Interviewer: The target is an Htaa domain-containing protein from an unclassified Microbacterium, possibly a single domain of it, and the binder is a 63-residue helical minibinder.

The target's sequence: MATSTLIWPIKRSFTTYVERMDDGQIDLTGGAIRQADNFLFPSAGDGRFAGSVTFSGHYGMLFLQITEIEIGASDRGMLLTVEDEDFTGGRRTLLDLQQPVDLFDGRSYPSPQLTTEGSELFFENYPAGSVFDPVRIRNE

The starting binder's sequence: KKKKEKKKRRIKLLEKMYERFKKRGGKNPKVLKIFKKIIELVANSDDEFSILEVFEMIESLLK

In silico complex, binder last:
């Protein structure tokens, strides 16, 4: 059975913003790791990825979690979704991944666009349609 | 009208974040009081503030 890793910086301007805060934190759990600017999420099979990245700061008022990532086809196109207990149905659509580029060892989505639901998760700091950093799936 | 609706969505989002902050253990009475007060000020202001700018304003009043 082939294994995959989702490799993604999320959004560099956001991670920089959090890291500059006096009490800013970026916490990785559940098998997520960070290499340079990229967060790496191990496959959990069937387009699902394990691991969580949690951003926090501003006395706890800023809190955002990227967790239980799932990539899958839908009638809205290829989507990246995350678990969010505060969102209706428990799964928030975060990105419209747009067109893929095939690689020798996987696939890249170089220009994923933030959805309306995703903009809400990011406190409207980025409007819907904003291009987020590239999402890459690397097959082992 | 589009501006007014965008502002309403932002205030609603701030109110959700206030309630989530309280639930998550944000129990400092000073932070809670200022957070709620700033939401009211932003709601009644003609100026536009991003949510992150609101957090920065709250933090500056704490320090």
């Amino acid at each position: 059975m082939a294994t995959s890793t989702l490799i993604w910086p999320i959004k560099r301007s956001f991670t920089t913003y959090v890291e500059r805060m006096d009490d800013g934190q970026i916490d990785l759990t559940g098998g997520a790791i960070r290499q340079a600017d990229n967060f790496l999420f191990p496959s959990a099979g069937d387009g699902r990825f394990a691991g969580s990245v949690t951003f926090s700061g501003h006395y706890g008022m800023l809190f955002l979690q990227i967790t239980e990532i799932e990539i899958g086809a839908s009638d809205r196109g290829m989507l990246l979704t995350v678990e969010d207990e505060d969102f209706t149905g428990g799964r928030r659509t975060l990105l419209d991944l747009q067109q893929p580029v095939d690689l020798f060892d996987g696939r890249s989505y170089p220009s994923p666009q933030l959805t309306t639901e995703g903009s809400e998760l990011f406190f409207e700091n980025y409007p819907a349609g904003s291009v987020f950093d590239p999402v890459r799936i690397r097959n082992e | 009208k589009k501006k007014k609706e965008k502002k309403k969505r932002r205030i609603k989002l701030l109110e959700k974040m206030y309630e989530r902050f309280k639930k998550r253990g944000g129990k400092n009475p000073k932070v809670l009081k200022i957070f709620k007060k700033i939401i009211e000020l932003v709601a009644n202001s003609d100026d536009e503030f991003s949510i992150l700018e609101v957090f920065e304003m709250i933090e500056s009043l704490l320090k």

What does the site look like?

Designer: It is mostly loops. One target stretch runs from H58 through Y59, G60, M61 and L62 to F63, and another presents F123, E124 and N125. The target's Y17, D86 and E120 also belong to the site. None of these binders has been made or assayed, so structures and binding effects alike are computed. Each step is compared with the parent sequence, meaning the best design so far.

Interviewer: What happens with R9→K, in the binder's first helix?

Designer: Predicted affinity is about the same, so the parent sequence stays. Arginine forms a salt bridge with target E124, while lysine keeps the charge but finds no lasting partner. The bridge may be dispensable because binder R10 also pairs with that glutamate.

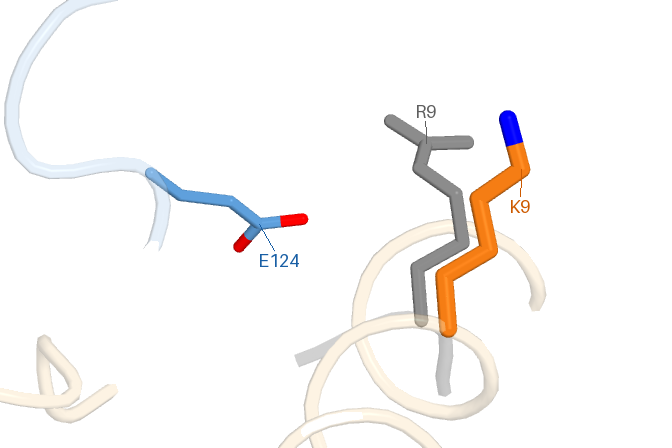
R9→K beside target E124, with the old side chain in gray, the new one in orange and the target in blue. In every panel, a dashed line is a polar contact in that particular model; the text counts only contacts that most of the models share.

Interviewer: And F21→I, further along that helix?

Designer: That swap is expected to hurt, and it is dropped. Phenylalanine lies against target G60 and M61, whereas isoleucine reaches only M61. Glycine leaves its backbone exposed for a neighbor to cover, and losing that cover with nothing in return may be the cost.

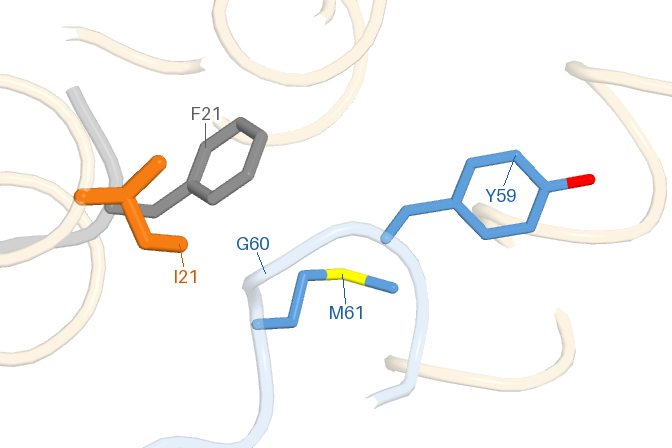
F21→I with target Y59, G60 and M61.

Interviewer: What about F21→K?

Designer: It performs about as well as the parent sequence in silico, and F21 stays. Lysine keeps the contact with target G60 and loses M61, while binder K23 gains a salt bridge to target D86. That new pairing might offset the lost packing.

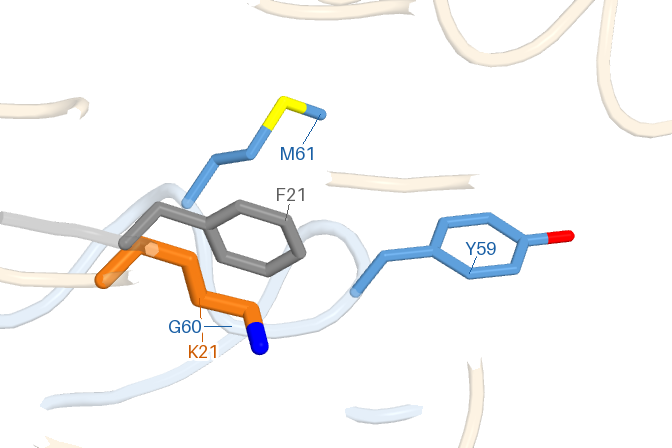
F21→K next to target Y59, G60 and M61.

Interviewer: How does F35→L fare, in the second helix?

Designer: It is predicted to bind far more weakly, so F35 remains. The ring rests against target M61, and the smaller leucine has no stable contact with the target. Methionine packs well against aromatic rings, which probably matters here. The bridge from binder K23 to target D86 appears again without rescuing the design.

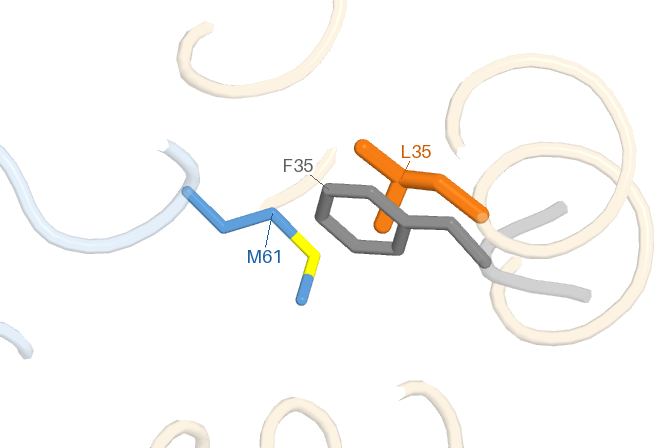
F35→L and target M61.

Interviewer: Back in the first helix, what does F21→T do?

Designer: Predicted binding is essentially unchanged, and the swap isn't kept. Like isoleucine, threonine touches target M61 and gives up G60, but as with lysine, binder K23 pairs with target D86. That bridge could be what separates the two neutral swaps from isoleucine, though nothing isolates its effect.

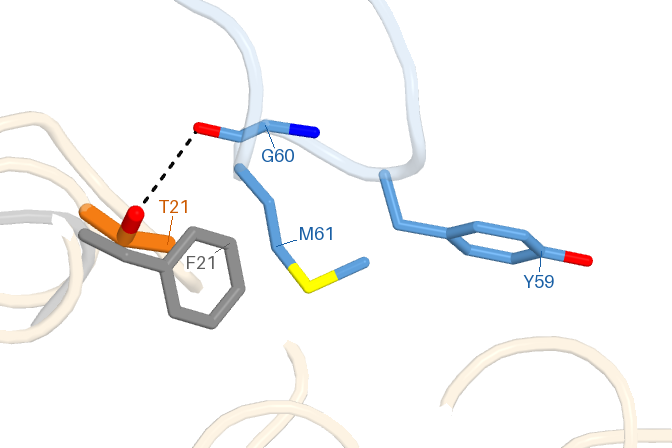
F21→T alongside target Y59, G60 and M61.

Interviewer: What comes of I51→W, in the third helix?

Designer: It underperforms badly in silico and is discarded. Isoleucine simply leans on target F123. Tryptophan spreads over target F123, E124 and N125 and hydrogen bonds to the backbone of F123, while its own backbone bonds to N125.

Elsewhere, binder K23 pairs with target D86 and binder E59 settles against target H58. However, binder R10 loses its bridge to target E124, binder L52 leaves target N125, and binder K16 comes near the similarly charged target R92. The bulky ring seems to win its contacts by disturbing the surrounding fit.

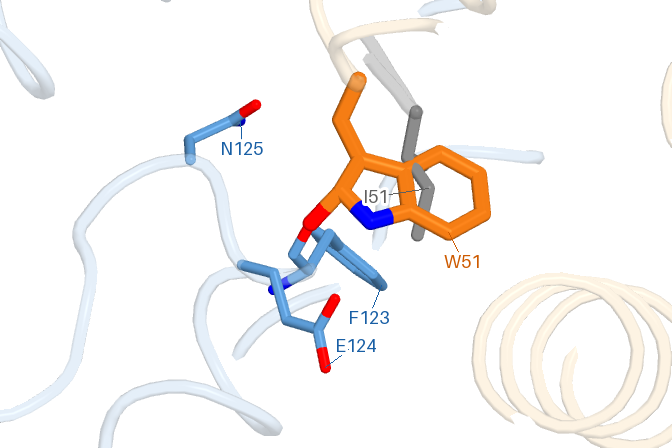
I51→W with target F123, E124 and N125.

Interviewer: And next door, L52→F?

Designer: Predicted affinity is lower, so leucine stays. It sits against target Y17 and N125. Phenylalanine keeps both and adds target F14, L62 and F123, and binder E59 gains packing with target H58. Those contacts don't explain the decline, though the ring may crowd the space.

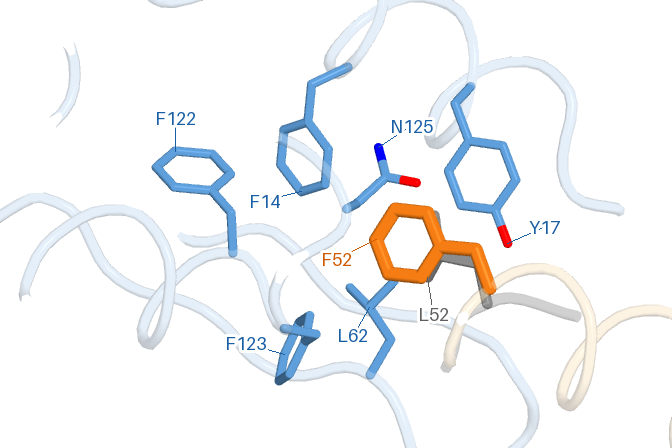
L52→F among target F14, Y17, L62, F122, F123 and N125.

Interviewer: How about I51→V?

Designer: This swap is predicted to boost binding, and it becomes part of the parent sequence. Valine touches target F123 just as isoleucine does, so the contacts offer no clear reason. It is similarly branched but one carbon smaller, and together with the tryptophan result, that suggests this spot prefers little bulk.

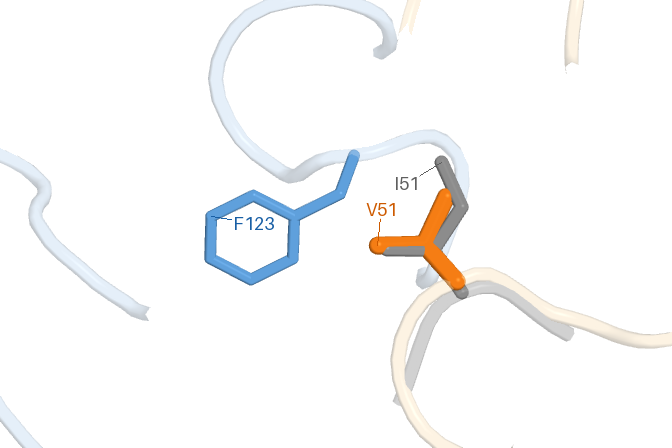
I51→V beside target F123.

Interviewer: With binder V51 in place, what does F21→Y do?

Designer: It is expected to hurt and is left out. Tyrosine covers target G60 and M61 as phenylalanine does. Binder R9 gains packing with target E124, but binder K16 loses the salt bridge it makes to target E120 in this parent sequence. That loss, or the cost of accommodating a hydroxyl, may be responsible. Neither size nor polarity alone sorts the results at this position.

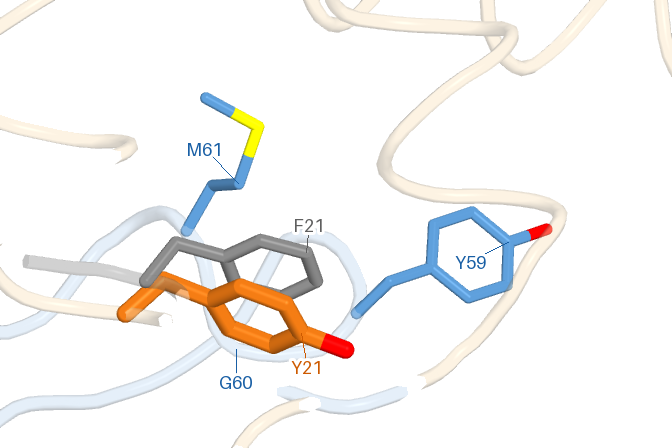
F21→Y with target Y59, G60 and M61.

Interviewer: What about L62→F, near the binder's C terminus?

Designer: The design is predicted to bind more weakly, so the binder keeps L62. Either side chain lies against target Y59. Binder R9 gains packing with target E124, and binder R20 moves away from the positive target R92, neither of which looks harmful. The contacts leave this result unexplained.

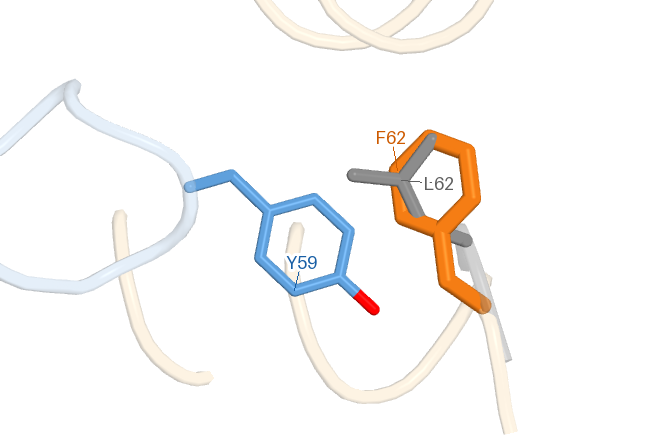
The binder's L62→F next to target Y59.

Interviewer: How does R9→K behave on the current parent sequence?

Designer: Again it makes no appreciable difference in silico, and R9 stays. The salt bridge to target E124 disappears, and lysine forms nothing persistent in its place. Seeing this on both backgrounds supports the idea that this particular bridge contributes little.

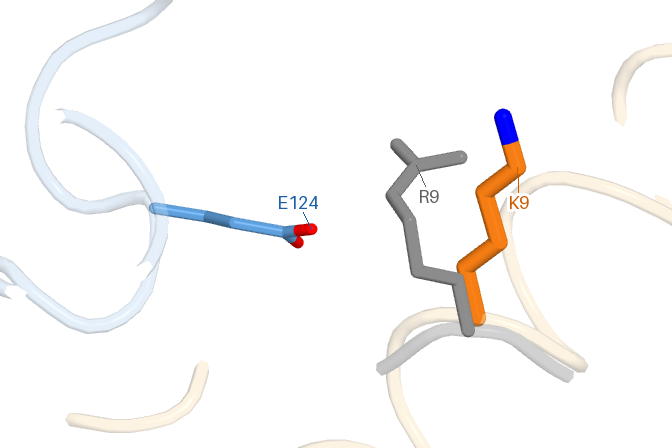
R9→K shown with target E124.

Interviewer: And its neighbor, R10→W?

Designer: That is predicted to diminish binding, so it isn't carried forward. Arginine's salt bridge with target E124 gives way to a tryptophan that only grazes it. A neutral ring can't supply the complementary charge. Binder R10 may matter more than R9, but this is also a more drastic swap than one to lysine.

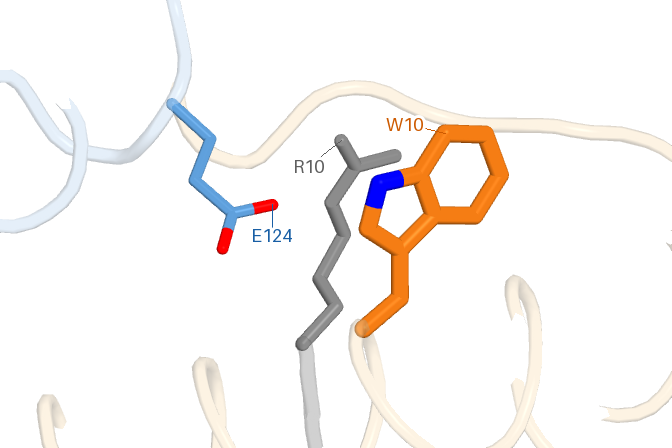
R10→W beside target E124.

Interviewer: What happens with L13→D, a turn further along?

Designer: Predicted affinity is much lower, and leucine is retained. It nestles against target F123 and E124, whereas aspartate loses that packing and puts a negative charge close to E124. Lost hydrophobic contact and added repulsion probably compound each other. Extra packing between binder R9 and target E124 doesn't make up for them.

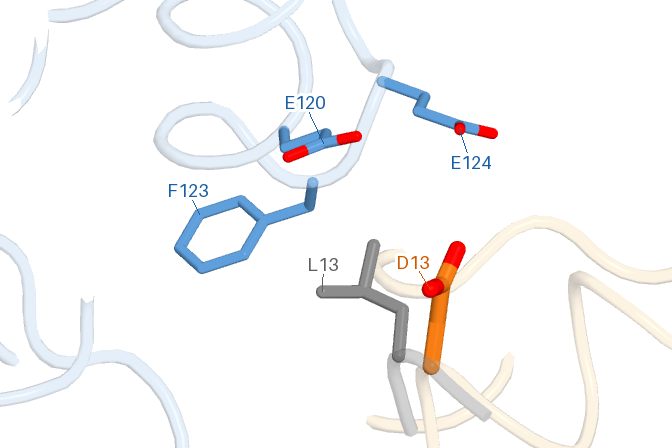
L13→D with target E120, F123 and E124.

Interviewer: In the third helix, how does L52→W do?

Designer: It is expected to hurt severely, and the parent sequence stands. Here leucine touches target Y17, F123 and N125. Tryptophan adds target F14 and L62, and binder R9 gains packing with target E124, but binder V31 parts from target Y59. Both aromatic swaps at this position reach more of the target yet fare worse, the larger one more so, which points to limited room.

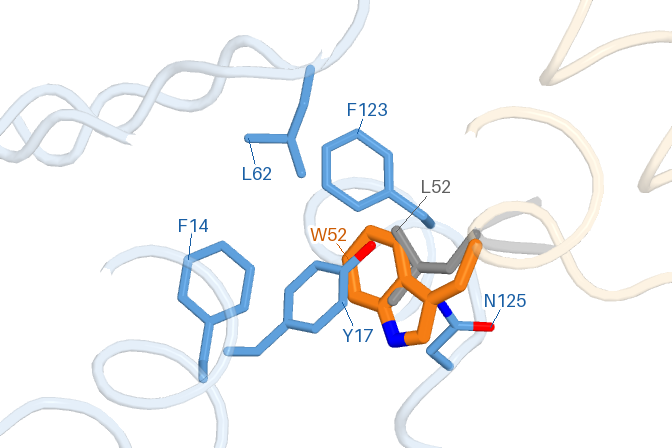
L52→W among target F14, Y17, L62, F123 and N125.

Interviewer: What does R24→L do, toward the end of the first helix?

Designer: It underperforms in silico, so R24 remains. Arginine both lies along target F63 and hydrogen bonds to the backbone of target G60. Leucine preserves the packing but cannot make that bond, which is the likely loss. Binder R20 also shifts onto target F63 and away from target R92, without recovering it.

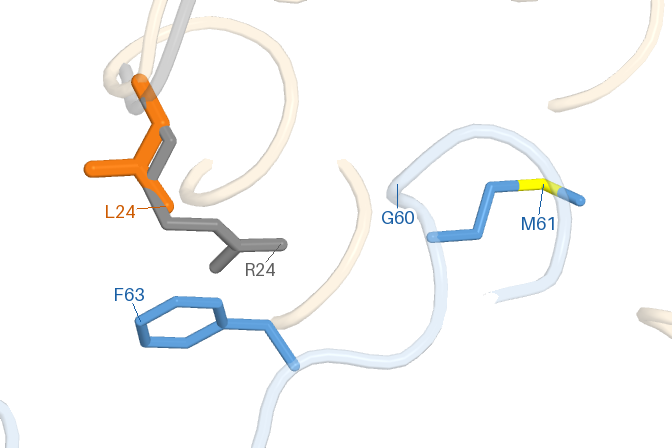
R24→L alongside target G60, M61 and F63.

Interviewer: And L13→Y?

Designer: That design is predicted to bind more weakly and is set aside. Leucine's packing with target F123 and E124 becomes packing with E120 and F123, plus hydrogen bonds to the backbones of both. Binder F55 also gains contact with target F123. These gains don't account for the outcome. Perhaps the bonds fail to repay the cost of stripping water from polar groups, and a compact nonpolar side chain fits better.

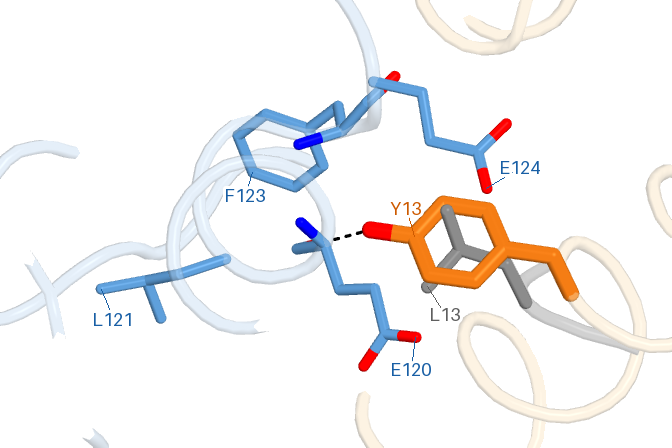
L13→Y with target E120, L121, F123 and E124.

Interviewer: What about E59→S, in the third helix?

Designer: It is predicted to bind more tightly, and the swap is kept. Glutamate hydrogen bonds to target H58 and rests against target Y59, but its charge sits near the negative target D23. Serine keeps both contacts while carrying no charge, so relief of that repulsion is the likeliest explanation.

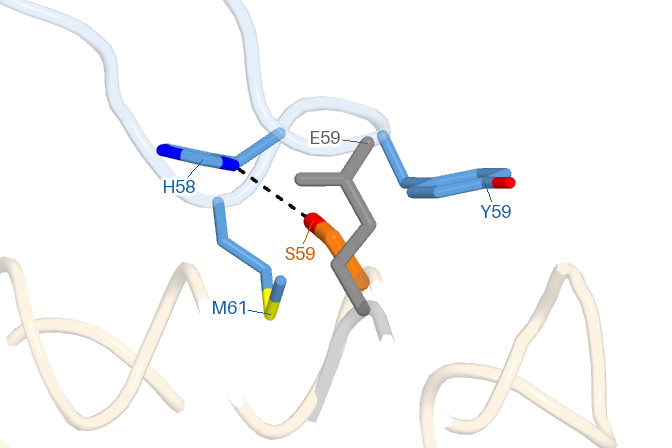
The binder's E59→S beside target H58, Y59 and M61.

Interviewer: Which design comes out best overall?

Designer: The one carrying I51→V/E59→S, whose predicted affinity is far higher than the starting binder's and whose interface is modelled with confidence.

Its sequence: KKKKEKKKRRIKLLEKMYERFKKRGGKNPKVLKIFKKIIELVANSDDEFSVLEVFEMISSLLK

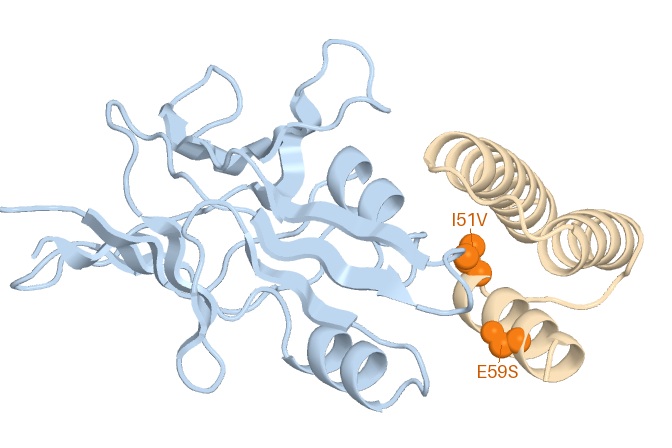
The whole final complex, with the target in pale blue, the binder in pale orange and the side chains changed by I51→V/E59→S as orange spheres.

Interviewer: So what does this target want from a binder?

Designer: The predictions favor hydrophobic side chains of closely matched size. Around target F123, that means leucine at binder positions 13 and 52 and a small valine at 51. Against target M61 they favor the ring of binder F35 over leucine, while against target Y59 they favor the binder's L62 over a ring. Binder M17, V31, F55 and I58 add packing, and E56 hydrogen bonds to target Y17, but no swap probes those positions.

For the binder's polar contacts, they favor R10 pairing with target E124, R24 reaching the backbone of target G60, and a small, neutral hydrogen-bonding residue at 59. Binder position 9 tolerates lysine, and position 21 tolerates lysine or threonine, though not isoleucine or tyrosine.

They disfavor negative charge near target E124 or D23, and large aromatics at binder positions 13, 51 and 52, where touching more of the target comes with weaker predicted binding.